# Tuning a nanobody against an archaeal ribonuclease P protein

The target is ribonuclease P protein component 1 from Archaea, a subunit of the enzyme that trims transfer RNA precursors.

Target sequence: MITPHNILRHELIGLKVEIVSSPNKSLVGIKGRVVDETRNMLFIETEKKVVKIPKALAVFLFHLDNCKVKVDGRLLIGRPEERLKKKIKPLYPY

Starting nanobody: QVQLQESGGGLVQAGGSLRLSCAASGSISSVIYMGWYRQAPGKQRELVAVIYDTDTEYADSVKGRFTISRDNAKNTVYLQMDSLRPEDTAVYYCNALSDDDDYKEYWGQGTQVTVSS

Here is the predicted structure of the unmutated complex.
């Protein structure tokens, strides 16, 4: 089950998504379903076509079962298996 | 840290061409992408082009006229600007995003491009 707490480590294929912010203004408002991803790109199927979106150039709004979650696409860099391997930040300095 | 140095700006007639260069140095193995933004007087800075490994992204206003490319041996990114228009007049900034825990952005000092009619 995907939640706001695990979305960064979860596979994104199948999720409803909308781009809510981008330095490339033509990307804002694109919405659809994620159909594929690579390390740097998210592929979104819209009503008209599949568009290829650079993850690092967008803030995404994902529609989950009970909520919507905004994710800075820079946090989504990497394929799901790479994101699962992220190290836990130390809680205390040495 | 990443240092970025732009070059290639100048004055050009409408319809002409310019090639901008951005040399990167420092901790460049951590760079996710490099690219170009521009800022015209009285306007907000806007994305022009970005290159990720082999993938590219362009602002709609420059598609078909501008080409971003990279020479990995020189750690240099280029912006070839063809069919220049007066509305392309701006300060052009090189930009890089680093792949660290806080995803730092680095910026060059900017290079002026002026397109006269």
């Amino acid at each position: 089950m995907i939640t706001p707490h695990n979305i960064l480590r979860h596979e994104l294929i199948g999720l409803k998504v909308e781009i809510v912010s981008s330095p490339n203004k033509s990307l804002v408002g694109i919405k659809g379903r994620v159909v594929d991803e690579t390390r740097n790109m998210l592929f979104i199927e819209t009503e008209k076509k599949v568009v290829k979106i650079p993850k690092a150039l967008a803030v995404f709004l994902f529609h989950l079962d009970n909520c919507k979650v905004k994710v800075d696409g820079r946090l989504l860099i990497g394929r799901p298996e790479e994101r699962l391997k992220k190290k836990i930040k130390p809680l205390y300095p040495y | 840290q990443v240092q970025l140095q732009e070059s290639g700006g100048g004055l050009v007639q409408a319809g002409g061409s310019l090639r901008l260069s951005c040399a990167a140095s420092g901790s460049i193995s951590s760079v996710i992408y490099m690219g170009w933004y521009r800022q015209a007087p009285g306007k907000q800075r806007e994305l022009v082009a970005v290159i990720y490994d082999t993938d590219t992204e362009y602002a709609d206003s420059v598609k078909g006229r501008f080409t971003i490319s990279r020479d990995n041996a020189k750690n240099t990114v280029y912006l070839q600007m063809d069919s220049l228009r007066p509305e392309d007049t701006a300060v052009y900034y090189c930009n890089a995003l680093s792949d660290d825990d806080d995803y730092k952005e680095y910026w060059g000092q900017g290079t002026q491009v002026t397109v006269s009619s």

The target's site includes a loop at Pro23 and Asn24, a nonpolar patch of Met41, Pro54, Ala56 and Leu57, and the basic residues Arg39, Lys52 and Arg74. Numbering runs sequentially along each chain, without an antibody scheme.

All structures and binding effects here are computed, not measured, and may be mistaken. Each variant mutates the incumbent, the best binder so far, and is compared with it.

## Arginine in place of Tyr33, valine in place of Tyr52, serine in place of Tyr103

These tyrosines, one per CDR loop, meet the target's Ala56 and Leu57, its Asn40, Met41, Pro54 and Ala56, and its Arg74 and Leu75, respectively. Can all three go?

The variant scores below the starting design and has no reliable pose. Losing three rings may remove too much contact surface.

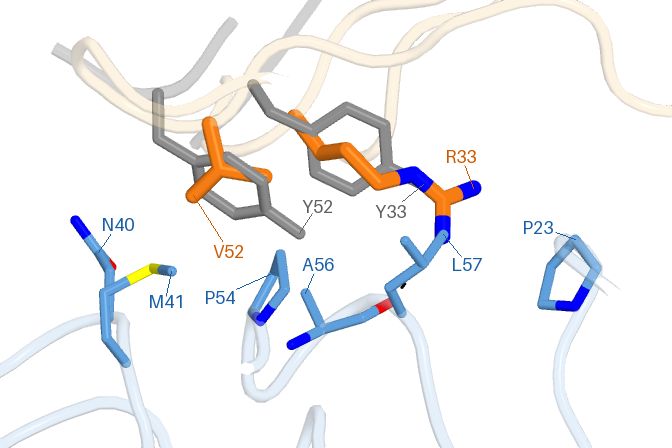
Arginine in place of Tyr33 and valine in place of Tyr52 near target Met41, Pro54 and Leu57, with old side chains gray, new ones orange and target residues blue. These views use one predicted model apiece and draw its polar contacts as dashes; the discussion ignores those that don't recur across predictions.

## Alanine in place of Tyr52, glycine in place of Asp55

In CDR2, Tyr52 covers the target's Met41 and Pro54, while Asp55 forms a salt bridge with its Lys52. What does trimming both do?

Predicted affinity is lower, and the placement is uncertain. Such small residues probably supply neither the packing nor the charge pairing.

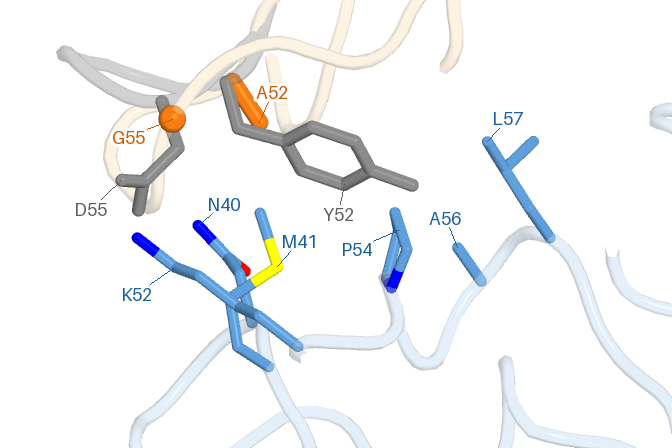
Alanine in place of Tyr52 and glycine in place of Asp55, overlaid near target Met41 and Lys52.

## Arginine in place of Tyr33, isoleucine in place of Leu97

Tyr33 rests on the target's Ala56 and Leu57, and Leu97 in CDR3 on its Arg74. How does this pair fare?

It is computed to be unfavorable, with no clear pose. Arginine's charge may suit that nonpolar patch poorly, though neither mutation is tested alone.

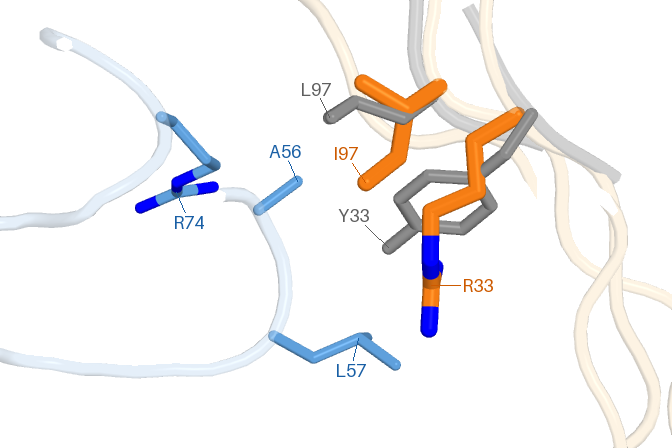
Arginine in place of Tyr33 and isoleucine in place of Leu97, overlaid near target Ala56, Leu57 and Arg74.

## Arginine in place of Tyr52, phenylalanine in place of Tyr58

Tyr52 lies over the target's Met41 and Pro54, and CDR2's Tyr58 makes a backbone hydrogen bond with its Asn24. Will these replacements serve?

By the model, the variant is less likely to bind, and its position is unresolved. Phenylalanine preserves the backbone, so arginine on a nonpolar surface is the likelier cause.

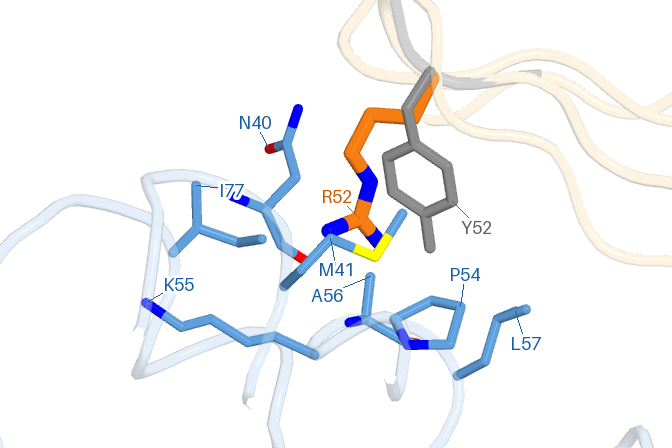
Arginine in place of Tyr52, overlaid near target Asn40, Met41 and Pro54.

## Alanine in place of Val50, alanine in place of Tyr52, arginine in place of Tyr58

These CDR2 residues contact the target's Leu57, Pro54 and Asn24, respectively. What follows from changing them together?

The set is predicted to be harmful, and no dependable pose emerges. Two alanines may leave the nonpolar patch poorly covered.

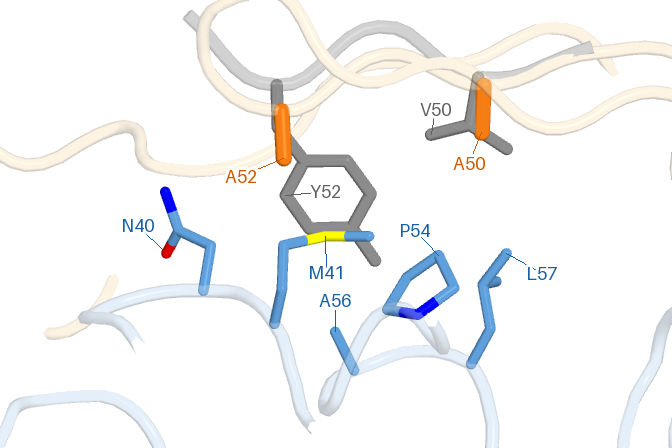
Alanine in place of both Val50 and Tyr52, near target Pro54 and Leu57.

## Leucine in place of Ile32, lysine in place of Glu57

Ile32 in CDR1 grazes the target's Asn40. Glu57 in CDR2 hydrogen-bonds to its Asn24 and lies against its Pro54 and Leu57. What does reversing the charge bring?

The variant scores below the incumbent and cannot be placed confidently. Lysine cannot accept a hydrogen bond as glutamate does, and the target's Lys52 may repel it.

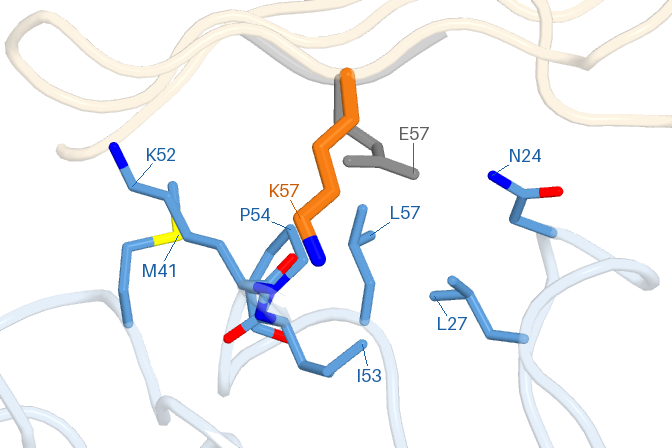
Lysine in place of Glu57, overlaid near target Asn24 and Lys52.

## Glycine in place of Ser30, aspartate in place of Glu105

Ser30 in CDR1 has no lasting contact, and Glu105 in CDR3 only brushes the target's Arg74. Can such peripheral mutations matter?

They are computed to be favorable, making this the incumbent. Asp105 forms a salt bridge with the target's Arg74, while Gly30 stays clear and Tyr52 leaves the target's Ala56. The shorter acid may position its charge better, although glycine could contribute.

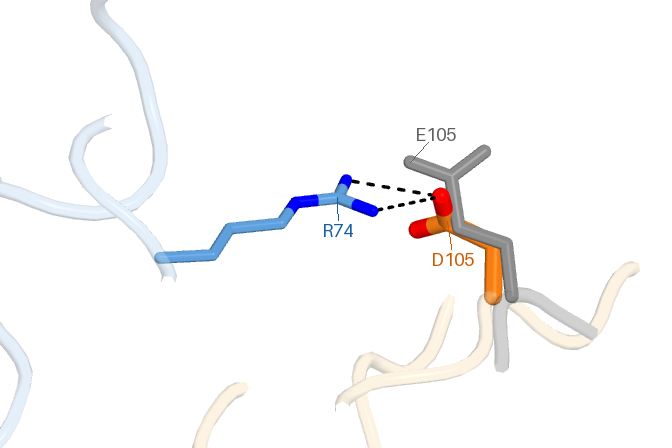
Aspartate in place of Glu105, beside target Arg74.

## Serine in place of Ile32, leucine in place of Tyr52, glutamine in place of Tyr103

Ile32 and Tyr103 now touch the target's Ile77, with Tyr103 also meeting its Arg74 and hydrogen-bonding to its Lys86. Tyr52 still covers its Met41 and Pro54. How do smaller side chains do?

Predicted affinity is far lower, without a credible pose. Polar serine and glutamine are probably poor partners for the target's Ile77.

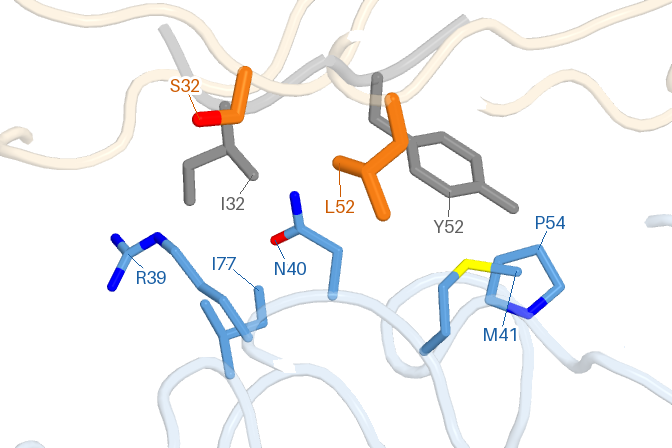
Leucine in place of Tyr52 and serine in place of Ile32, overlaid near target Met41 and Ile77.

## Methionine in place of Tyr33, leucine in place of Tyr103

Tyr33 contacts the target's Ala56 and Leu57, and Tyr103 its Arg74, Ile77 and Lys86. Can nonaromatic, hydrophobic residues stand in?

Here the model finds binding less likely and settles on no pose. This incumbent may depend on the rings or on Tyr103's hydrogen bond.

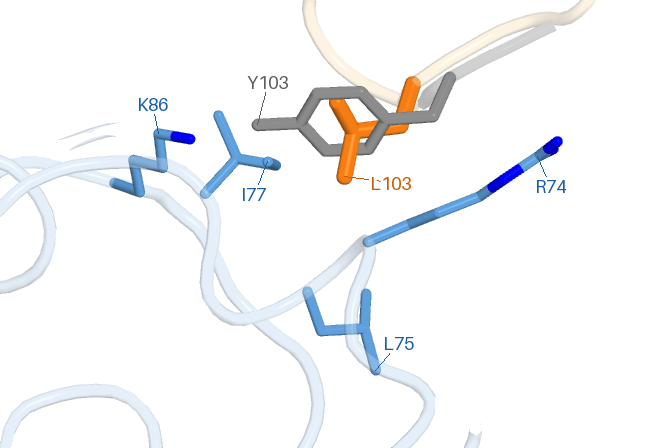
Leucine in place of Tyr103, near target Arg74, Leu75, Ile77 and Lys86.

## Valine in place of Ile32, valine in place of Tyr52, threonine in place of Tyr58

Ile32 touches the target's Ile77, Tyr52 its Asn40, Met41 and Pro54, and Tyr58 its Asn24. What do three compact, branched residues achieve?

The variant scores above the incumbent and replaces it. Val32 keeps the target's Ile77, Val52 keeps its Asn40 and Pro54, Thr58 barely reaches its Asn24, and Tyr103 gains its Leu75. Less bulk may let the loops settle better. Val52 also appeared in an unfavorable variant, so accompanying mutations seem to matter.

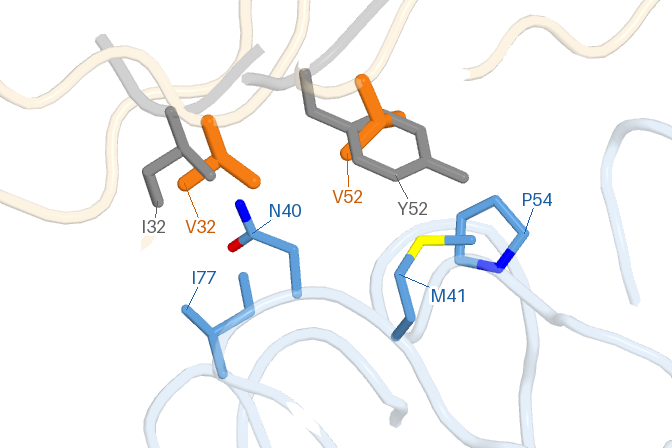
Valine in place of both Tyr52 and Ile32, near target Asn40, Pro54 and Ile77.

## Glutamate in place of Asp99

Asp99 in CDR3 forms a salt bridge with the target's Arg39. Does one more methylene make a difference?

The mutation is predicted to be helpful and is kept. Glu99 retains the bridge, and Tyr103 gains a backbone hydrogen bond with the target's Arg74. The extra reach may let CDR3 sit more comfortably.

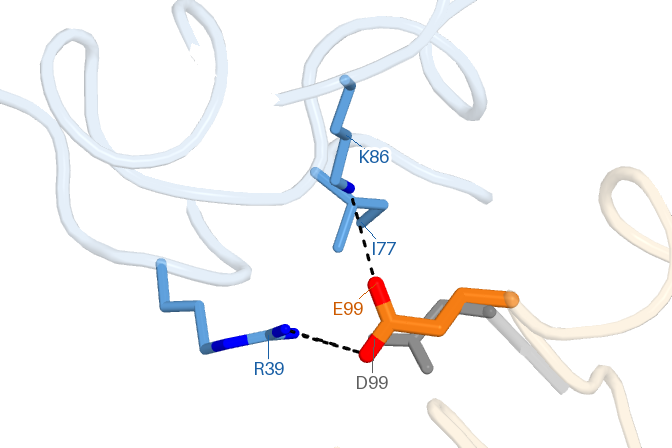
Glutamate in place of Asp99, near target Arg39 and Lys86.

## Tryptophan in place of Val50, leucine in place of Glu57, glutamate in place of Tyr103

Val50 touches the target's Leu57, Glu57 bonds to its Asn24, and Tyr103 spans its Arg74, Leu75, Ile77 and Lys86. What happens when size and charge are redistributed?

The result is computed to be highly unfavorable, with no trustworthy pose. Tryptophan may crowd the interface, leucine lacks a hydrogen-bonding side chain, and glutamate offers little nonpolar surface.

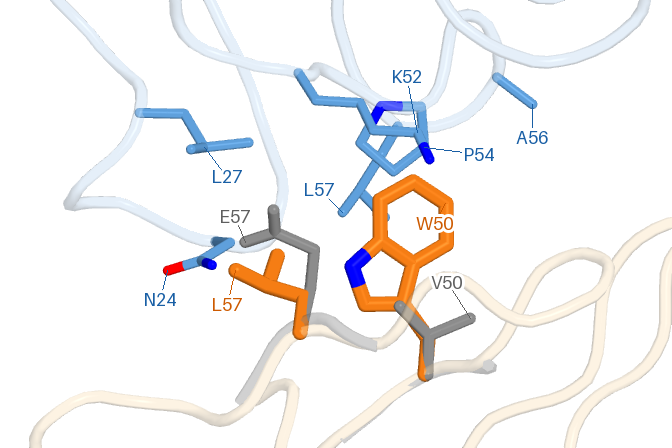
Leucine in place of Glu57 and tryptophan in place of Val50, overlaid near target Asn24 and Leu57.

## Leucine in place of Val31, methionine in place of Tyr33, leucine in place of Tyr103

Val31 in CDR1 makes no steady contact. Tyr33 now touches only the target's Ala56, while Tyr103 spans its Arg74, Leu75, Ile77 and Lys86. How does this combination compare?

Predicted affinity is higher, and the variant becomes the incumbent. Met33 reaches the target's Ala56 and Leu57, Leu103 keeps its Arg74 and Leu75, and Leu31 makes no contact. Since Met33 and Leu103 scored lower together earlier, their value probably depends on Leu31 or the intervening mutations.

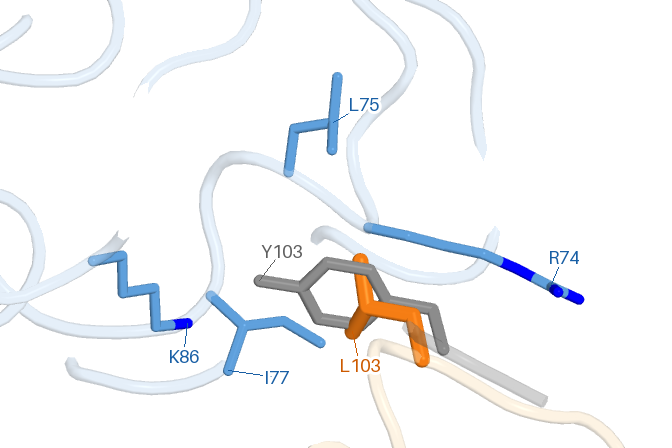
Leucine in place of Tyr103, beside target Arg74 and Leu75.

## Aspartate in place of Ser29, phenylalanine in place of Glu57, glycine in place of Asp101

Ser29 in CDR1 and Asp101 in CDR3 lack steady contacts, whereas Glu57 bonds to the target's Asn24 beside its Pro54 and Leu57. Would a ring suit that spot?

This variant scores below the incumbent. Phe57 lies against the target's Met41, Pro54 and Leu57, and the other two stay clear. The added packing may not repay the lost hydrogen bond.

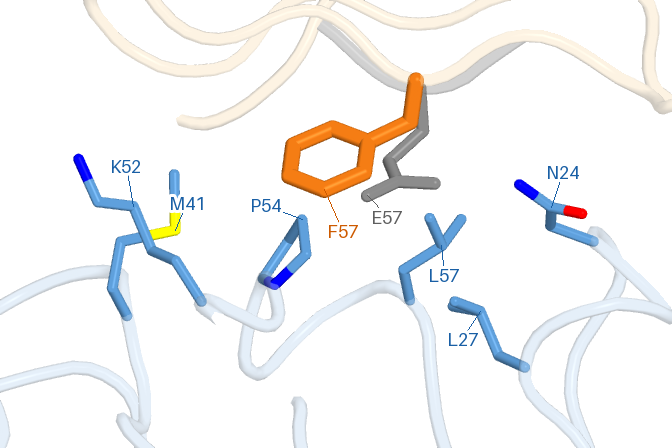
Phenylalanine in place of Glu57, near target Asn24, Met41 and Pro54.

## Arginine in place of Thr54, phenylalanine in place of Glu57, glycine in place of Asp101

Thr54 in CDR2, like Asp101, has no lasting contact, and Glu57 holds the target's Asn24. Does different company change things?

Binding is again less likely, by the model. Only Phe57 touches the target, at its Pro54 and Leu57. The missing hydrogen bond is again suspect, but both variants also share Gly101.

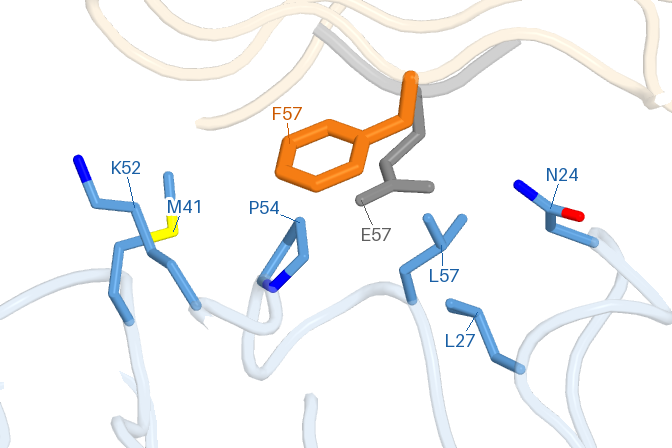
Phenylalanine in place of Glu57, near target Asn24, Pro54 and Leu57.

## Glutamine in place of Asp53, isoleucine in place of Leu97, aspartate in place of Leu103

Asp53 in CDR2 hydrogen-bonds to the target's Asn40. Both leucines lean on its Arg74, and Leu103 also on its Leu75. Is another acid welcome near that arginine?

The trio is predicted to be very harmful, leaving the pose undetermined. Position 103 may need nonpolar packing more than charge, though the other mutations could share responsibility.

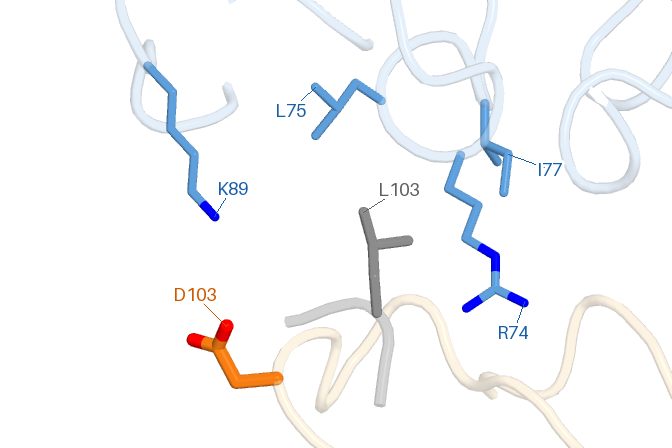
Aspartate in place of Leu103, overlaid near target Arg74 and Leu75.

## Serine in place of Thr58

Thr58 only skims the target's Asn24. What is its methyl group worth?

The mutation is predicted to be harmless but no real help, so Thr58 stays. Ser58 makes a backbone hydrogen bond with the target's Asn24, while Glu99 loses a salt bridge that the incumbent makes with the target's Lys86. The two effects may cancel.

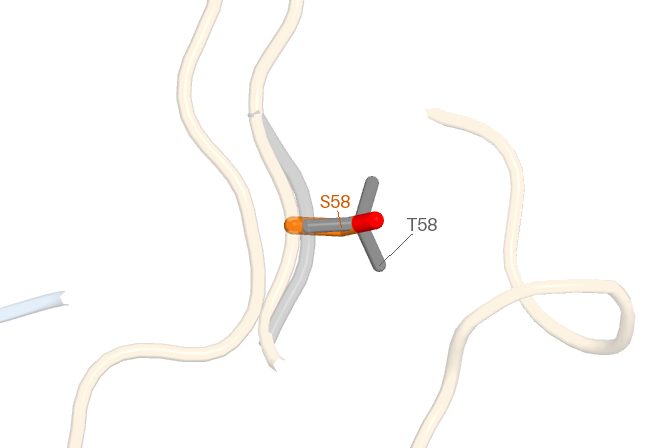
Serine in place of Thr58, with no target residue close enough to draw.

## Isoleucine in place of Val32, tyrosine in place of Val52, aspartate in place of Glu99

Val32 touches the target's Ile77, Val52 its Asn40, Met41 and Pro54, and Glu99 bridges its Arg39 and Lys86. What does restoring the starting residues do?

The variant scores far below the incumbent and has no convincing pose. The remodelled interface may now rely on compact valines and the longer acid.

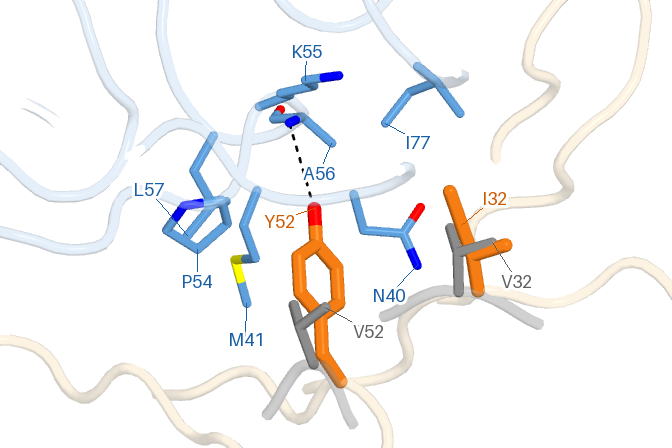
Tyrosine in place of Val52 and isoleucine in place of Val32, near target Met41, Pro54 and Ile77.

## Tyrosine in place of Val50, leucine in place of Asp55, tryptophan in place of Thr58

Val50 meets the target's Leu57, Asp55 pairs with its Lys52, and Thr58 grazes its Asn24. How does a bulkier, more hydrophobic CDR2 fare?

Predicted affinity is much lower. Tyr50 covers the target's Pro54 and Leu57, Leu55 its Met41 and Pro54, and Trp58 hardly touches. The salt bridge disappears, and Glu57 loses its contacts, perhaps displaced by Tyr50.

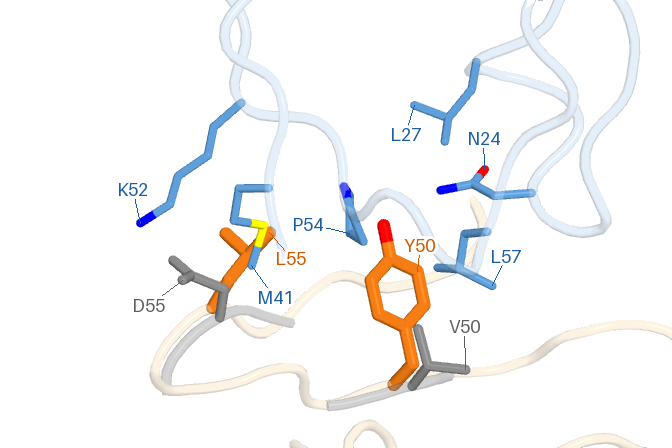
Leucine in place of Asp55 and tyrosine in place of Val50, near target Lys52, Pro54 and Leu57.

## What this target wants

The best design carries Gly30, Leu31, Val32, Met33, Val52, Thr58, Glu99, Leu103 and Asp105. It scores far above the start, with moderate confidence in its predicted interface.

Final nanobody: QVQLQESGGGLVQAGGSLRLSCAASGSISGLVMMGWYRQAPGKQRELVAVIVDTDTETADSVKGRFTISRDNAKNTVYLQMDSLRPEDTAVYYCNALSEDDDLKDYWGQGTQVTVSS

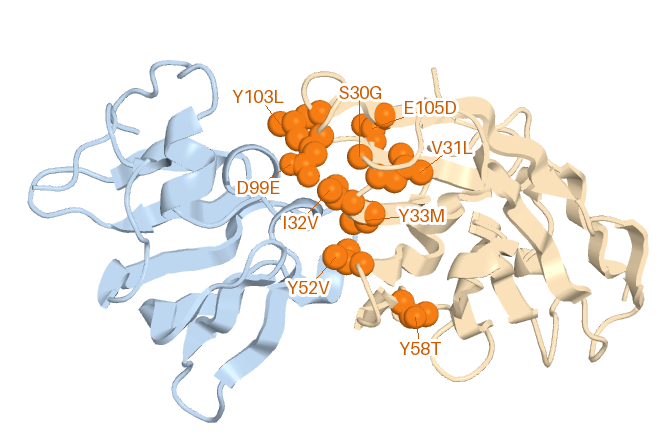
The final complex, with the target pale blue, the binder pale orange and changed side chains as orange spheres.

The predictions favor modestly sized hydrophobic side chains on the target's nonpolar surfaces. The binder's Met33, Val50 and Val52 cover the patch from target Met41 to Leu57, and Val32 meets target Ile77. Leu97 and Leu103 rest on target Arg74, while framework Tyr37 and Leu47, never varied, lie on target Pro23.

Around these, the model favors acids of suitable length: Asp55 for target Lys52, Glu99 for target Arg39 and Lys86, and Asp105 for target Arg74. Asp53 and Glu57 hydrogen-bond to target Asn40 and Asn24, respectively.

The predictions argue against arginine at binder positions 33 or 52, large rings at 50, polar or acidic replacements at 103, and giving up Asp55 or Glu57. Most of this evidence comes from combined mutations, so each preference is best rechecked whenever its neighbours change.